# Mutating a minibinder against a universal stress protein

The target was a universal stress protein from unclassified Methanomassiliicoccales.

Target sequence: MTLDDLKPLKLLVAVDGSMGSVKAVQKAAELAKDAVAHEVVIIHVMEMREFPSLISDAYDESKEARAKAVLDDMTEVANSAGIEVKAVLLKGHPVQSVLDYADIFKPNMILVGSRGMNPAKNVILGSVSSAISKKAKCPVLIVRSD

Starting binder: SFSEEEKEEFKEEFKKIIKKKGLENIVTEKQVEELVFLVAYDNETAEDVIEFGEEILQRIKEKNQ

Backbone model:
């Protein structure tokens, strides 16, 4: 049996730049390093608005720059943890975009943080993470940031 | 979310930044209100609101040079 005969462990990590996202990427690196072969995709979804104005155009540009920075930061987290990843920026609805990508990529597991960037006090599980875990067709690992 | 008083504080702060960047003749009062709405929606702390708003205003300055 050769490495070409093995199916890779395919992991999809949905990130938003929060500490939960950092922990999710680190967990994916742990799992990937324990596998004989792996493929890890980090995905970030940028919500878009379609009300053109001087302010909204500059706002959209700033959001896109920040979204690319999130992916660059998460890629560096993965590299520091000893794996290479593919970084994908999507535009659209956060939950549906992750699910649509998963339908094509067909990951063995989706990893998400338990909460997003600025969680309300006393929130245990964020709405995006909850919805992904409820609707995904594969196992979802919710990674706590503690 | 932010209170109406906090939003007025953001508005006044952005007016100061607009003056500092020389944008008074480019950015209207209505557009300052639009800026406050957009950045307050995306951010949970006043520091992040002001920082993001200043970033947006800097992009507008660069486009108009």
């Amino acid at each position: 049996m050769t490495l070409d005969d093995l199916k890779p462990l395919k992991l999809l990590v949905a990130v938003d730049g929060s500490m939960g996202s950092v922990k999710a990427v680190q967990k994916a690196a742990e799992l990937a390093k324990d596998a004989v072969a792996h493929e890890v995709v980090i995905i970030h979804v940028m919500e878009m608005r379609e009300f053109p104005s001087l302010i909204s155009d500059a706002y959209d540009e700033s959001k896109e720059a920040r979204a690319k920075a999130v992916l660059d930061d998460m890629t560096e987290v993965a590299n520091s943890a000893g794996i290479e990843v593919k970084a994908v920026l999507l535009k659209g609805h956060p939950v549906q975009s992750v699910l649509d990508y998963a339908d094509i990529f067909k990951p063995n597991m989706i990893l998400v943080g338990s909460r997003g960037m600025n969680p309300a006090k006393n929130v245990i599980l964020g709405s995006v993470s909850s919805a992904i875990s409820k609707k995904a067709k594969c196992p979802v690992l919710i990674v706590r940031s503690d | 979310s932010f209170s109406e008083e906090e939003k007025e504080e953001f508005k006044e702060e952005f007016k100061k930044i607009i003056k500092k960047k020389g944008l008074e003749n480019i950015v209207t009062e209505k557009q300052v209100e639009e800026l406050v709405f957009l950045v307050a929606y995306d951010n949970e702390t006043a520091e992040d609101v002001i920082e993001f708003g200043e970033e947006i205003l800097q992009r507008i300055k660069e486009k108009n040079q």

All structures and binding outcomes here were predicted from modelled complexes, and none was measured.

## Helices 2 and 3 of the binder

The first candidate was E51A+I60V+N64D, all in helix 3. E51 grazed target R66, I60 packed on target L54 and A58, and N64 had no steady partner. Recognition of the target was predicted to continue about unaltered, so the starting design remained the incumbent. V60 kept only L54, while A51 and D64 made no lasting contact. Binder R59 picked up target A58, perhaps offsetting the shorter valine.

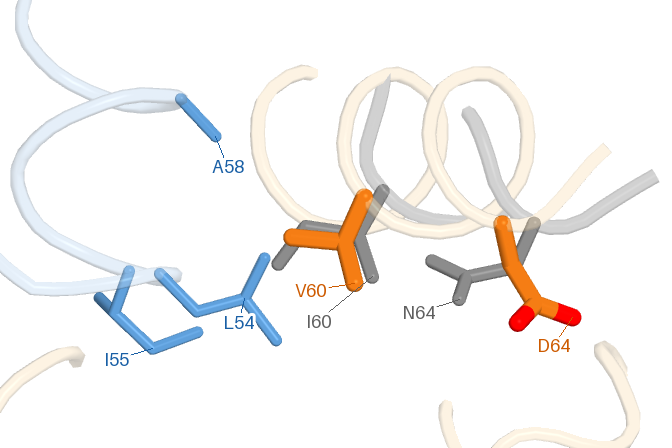
I60V and N64D near target L54, I55 and A58, with old side chains gray, new ones orange and target residues blue. Here and below, any dashes link polar atoms that lie close in one sampled model; the discussion ignores those that don't recur across predictions.

Next came I26L+L38H+E55D+I56V. I26 brushed target L54, L38 lay against target R49 and Y59, E55 packed on target S62 and paired with R66, and I56 rested on target A58 and Y59. These made for a better predicted binder, which became the incumbent. H38 retained leucine's packing, reached target F51, and added a hydrogen bond to R49 and a backbone one with Y59. D55 gave up the salt bridge but hydrogen-bonded to S62, V56 kept its partners, and L26 had none. Histidine's flat, polar ring plausibly suited this mixed aromatic and charged patch, though its share of the gain was not isolated.

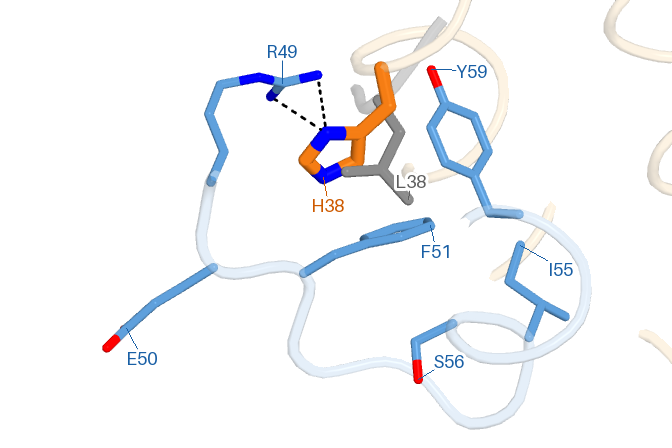
L38H among target R49, F51 and Y59.

In Q31S+L35F+F52W+K63R, Q31 had touched target L54, and L35 target I55 and Y59. F52 had lain across target Y59, S62, K63 and R66, while binder K63 met target A58 and E61. Predicted binding strength shrank sharply, and the candidate was dropped. It could not be placed reliably on the target; larger rings at 35 and 52 may have crowded the surface around Y59.

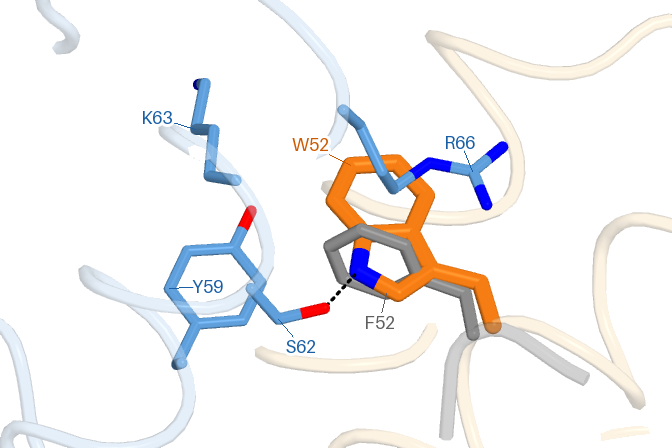
F52W beside target Y59, S62, K63 and R66.

## Around target R66, S62 and N118

F10I+N43T changed F10, which had no steady target contact, and loop residue N43, which hydrogen-bonded to target R66. Affinity was expected to stay about put, and the incumbent stood. I10 remained uninvolved, and T43 only skimmed target R66 and N118. Binder D48 gained a salt bridge to R66 while binder R59 lost its hydrogen bond to target S62, so gains and losses may have cancelled.

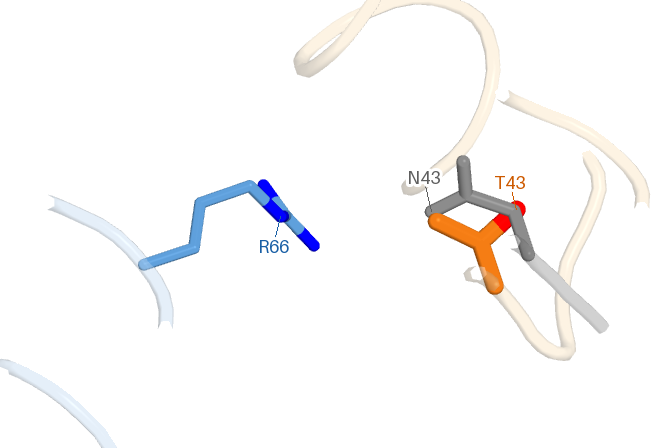
N43T beside target R66.

R59V replaced an arginine that lay along target A58, E61 and S62 and hydrogen-bonded to the serine. Modelled recognition deteriorated severely, leaving no trustworthy pose, and R59 stayed. Valine probably lacked the reach and polar tip for this patch, and its branching also suits a helix poorly.

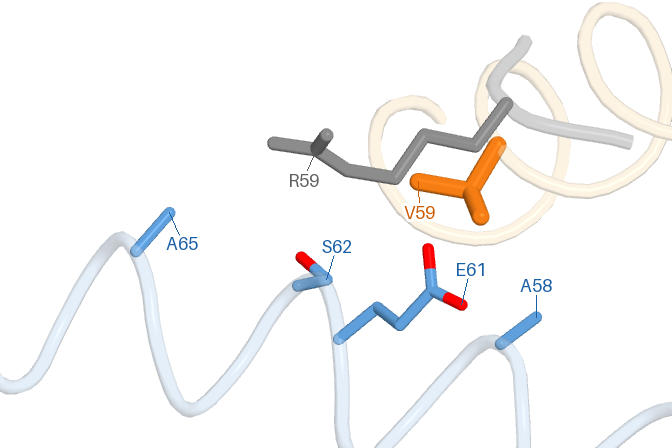
R59V near target A58, E61, S62 and A65.

Of the residues changed in V27I+E44A+V49A, only E44 touched the target steadily, at M117. The set made for a better binder in the prediction and became the incumbent. A44 packed on target N118, while I27 and A49 stayed out of contact. That small shift hardly explained the gain, which might have arisen within the binder's own fold.

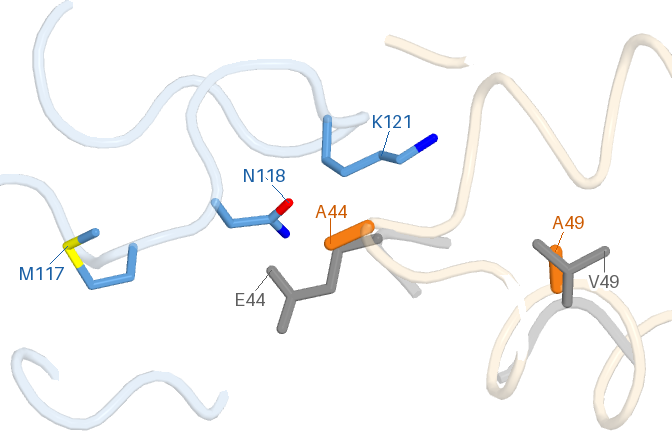
E44A and V49A, with target M117, N118 and K121.

## Facing target R49, S53 and Y59

E34M+H38T+A44L altered E34, hydrogen-bonded to target S53; H38, set among target R49, F51 and Y59; and A44, against target N118. Computed binding strength fell steeply, and the incumbent was kept. No dependable complex emerged. Losing the carboxylate at 34 or the ring at 38 could each have contributed.

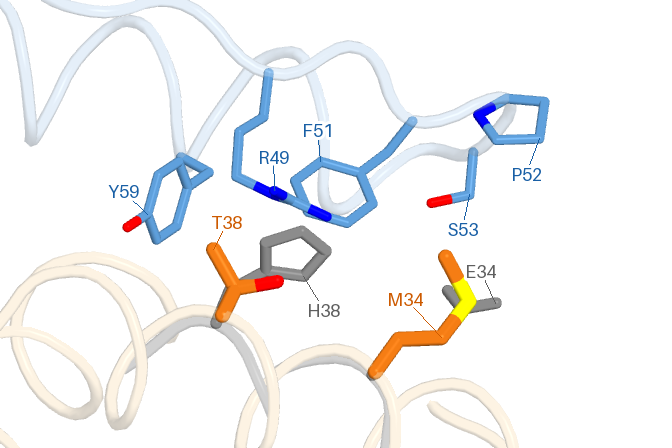
H38T and E34M near target R49, F51, S53 and Y59.

Then came Y41D+N43D+V56N. Y41 packed on target R49 and shared a backbone hydrogen bond with target K121, N43 bonded to target R66, and V56 covered target A58 and Y59. Affinity was predicted to decrease greatly, and the candidate was discarded without a convincing pose. Putting a polar amide against a nonpolar patch at 56 was one likely cost, and removing the ring at 41 another.

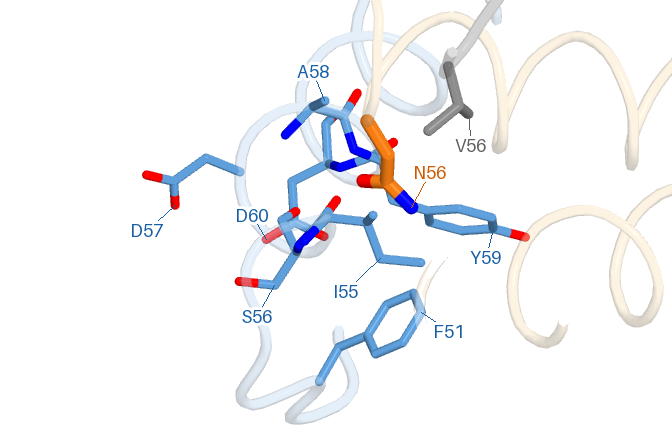
V56N, laid onto the earlier design's pose, near target I55, A58 and Y59.

E34Y alone changed the glutamate that hydrogen-bonded to target S53. Predicted recognition deteriorated markedly, so E34 was retained. The tyrosine packed on target I55 and S56, but the bond to S53 was gone. Extra packing apparently could not replace that polar anchor, a reading consistent with the earlier E34M candidate.

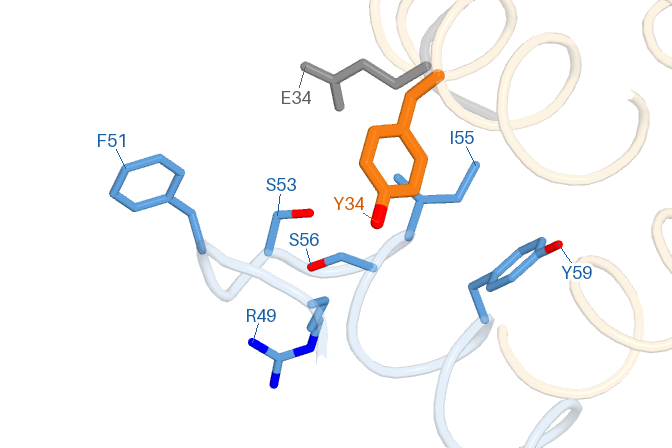
E34Y near target S53, I55 and S56.

In L26I+H38F+D42Y, L26 had barely reached target L54, and H38 had occupied the target's R49, F51 and Y59 patch. D42 had formed salt bridges to target R49 and K63, a hydrogen bond to Y59 and a backbone bond with R66. The combination made for a far worse predicted binder, with no reliable placement, and was rejected. Phenylalanine lacks histidine's polar nitrogens and tyrosine lacks aspartate's charge, so the polar network probably suffered.

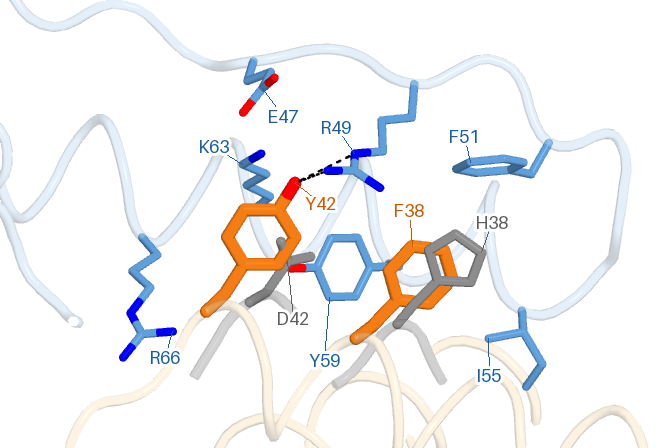
D42Y and H38F among target R49, F51, Y59 and K63.

H38E+N43W+A44W changed the same histidine, along with N43, bonded to target R66, and A44, touching target N118. Modelled binding strength shrank, and the incumbent held. E38 kept target F51 and Y59 and formed a salt bridge to R49; W43 packed on R66, and W44 on target M117 and N118. However, binder D42 lost its backbone bond with R66, and binder K63 left target A58. The tryptophans may have strained the loop, so the glutamate could not be judged separately.

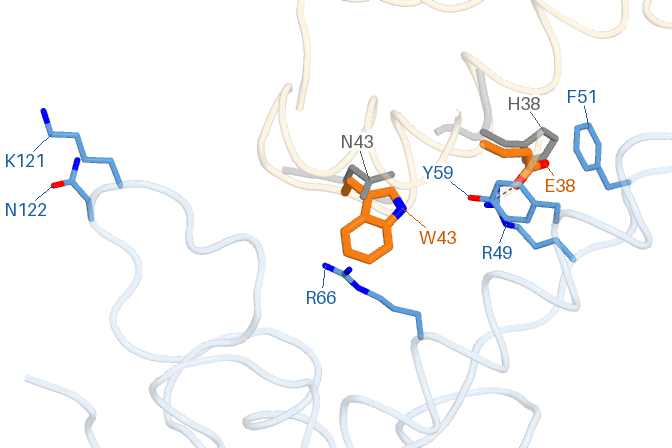
H38E and N43W near target R49, F51, Y59 and R66.

## Around target L54 and R49

Q31N shortened a side chain that packed on target L54. Affinity was predicted to increase, and this candidate took over as incumbent. N31 touched both L54 and target I55, and binder L26 now packed on L54 too. The shorter amide seemingly let this edge fit more snugly.

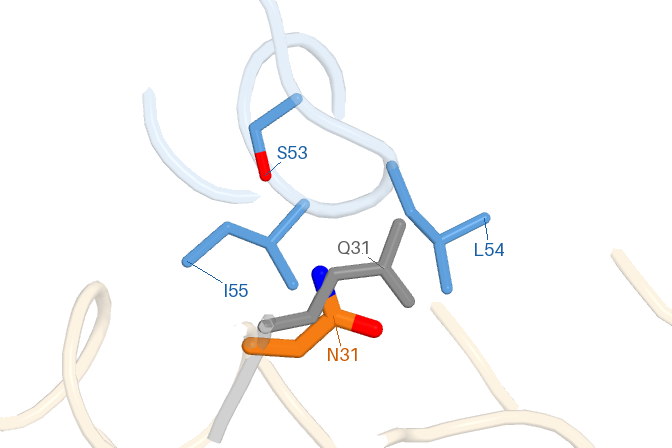
Q31N beside target S53, L54 and I55.

N31R+H38N+Y41W+K63Y changed N31, on target L54 and I55; H38, on target R49, F51 and Y59; Y41, on target R49; and binder K63, which touched target A58 and paired with E61. Computed recognition deteriorated drastically, and nothing was carried forward. With no credible pose, the cause remained open, though added bulk at 31 and the lost charge at 63 were both suspects.

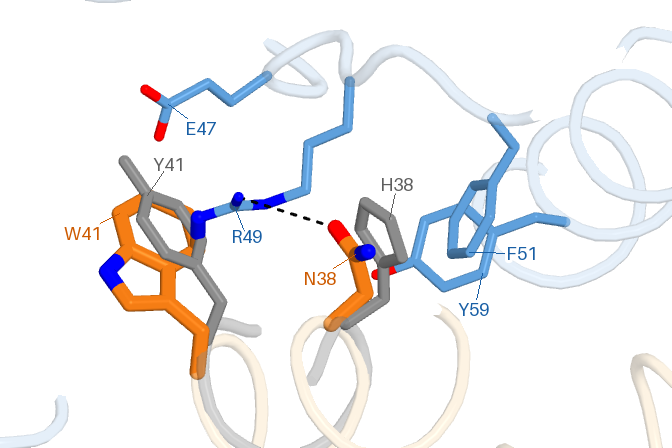
H38N and Y41W near target E47, R49, F51 and Y59.

## The target helix from E61 to R66

F10I+N43T was tried again on the current incumbent, where F10 still lacked a target partner and N43 still bonded to target R66. This time it made for a better predicted binder and was adopted. As before, I10 made no steady contact, T43 grazed target R66 and N118, binder D48 paired with R66, and binder R59 lost its bond to target S62. Binder V39 also regained target Y59. Such similar contacts did not clearly explain the different outcome; the mutations adopted in between may have mattered.

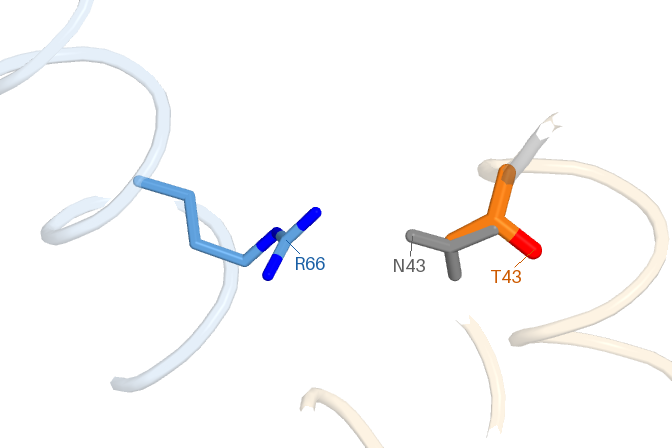
N43T next to target R66.

D55Y replaced the aspartate hydrogen-bonded to target S62. Predicted binding strength declined, and D55 was kept. Y55 merely packed on the serine, while binder R59 lost that contact and formed a salt bridge with target E61. The ring probably displaced its neighbour as well as sacrificing a hydrogen bond.

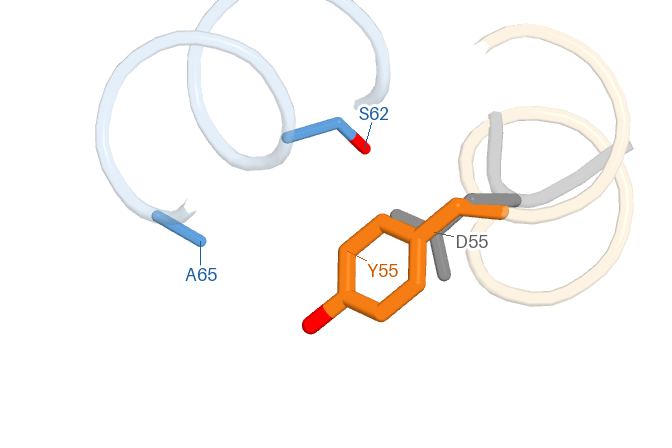
D55Y beside target S62 and A65.

D42E+D48Q+F52D+R59E changed D42, which engaged target R49, Y59 and K63; D48, paired with target R66; F52, spanning target Y59, S62, K63 and R66; and R59, on target E61 and S62. Affinity was expected to drop greatly, and the incumbent remained. The complex could not be modelled with confidence. Plausible costs included losing the broad phenyl contact and placing an acid opposite E61.

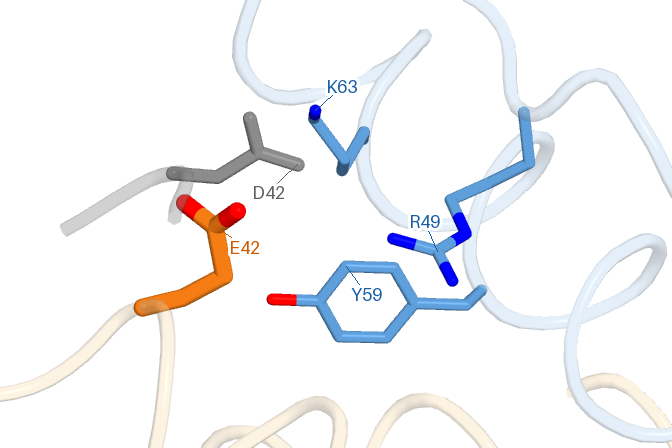
D42E near target R49, Y59 and K63.

## What this target wants

The best design carried F10I+I26L+V27I+Q31N+L38H+N43T+E44A+V49A+E55D+I56V. It was predicted to bind far better than the start, with a confidently modelled interface.

Final binder: SFSEEEKEEIKEEFKKIIKKKGLENLITEKNVEELVFHVAYDTATAEDAIEFGEDVLQRIKEKNQ

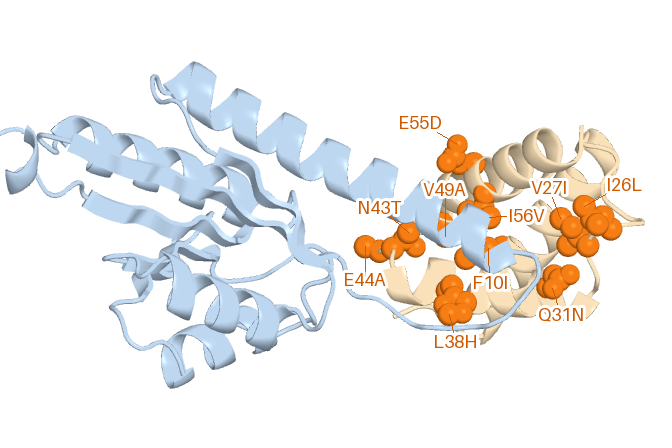
The whole final complex, with the target pale blue, the binder pale orange and side chains that differ from the start as orange spheres.

The predictions favored a close-fitting, largely nonpolar centre, with binder L35, V39, F52, V56 and I60 covering target I55, A58 and Y59. Beside it they favored H38, able to pack and hydrogen-bond among target R49, F51 and Y59, and the Y41 ring on R49. Charges were complementary: binder D42 faced target R49 and K63, D48 faced target R66, and binder K63 faced target E61. Most of these residues were changed only in groups, if at all, so their individual worth remained uncertain.

Single mutations gave the clearest guidance. The models preferred a short amide at binder 31 against target L54 and I55, glutamate at 34 for target S53, aspartate at 55 for target S62, and a long arginine at 59 along target E61 and S62. They argued against trading those hydrogen-bonding acids for aromatic rings or cutting arginine down to valine. More tentatively, they disfavored bulky side chains at 43 and 44, and polar ones at 52 and 56.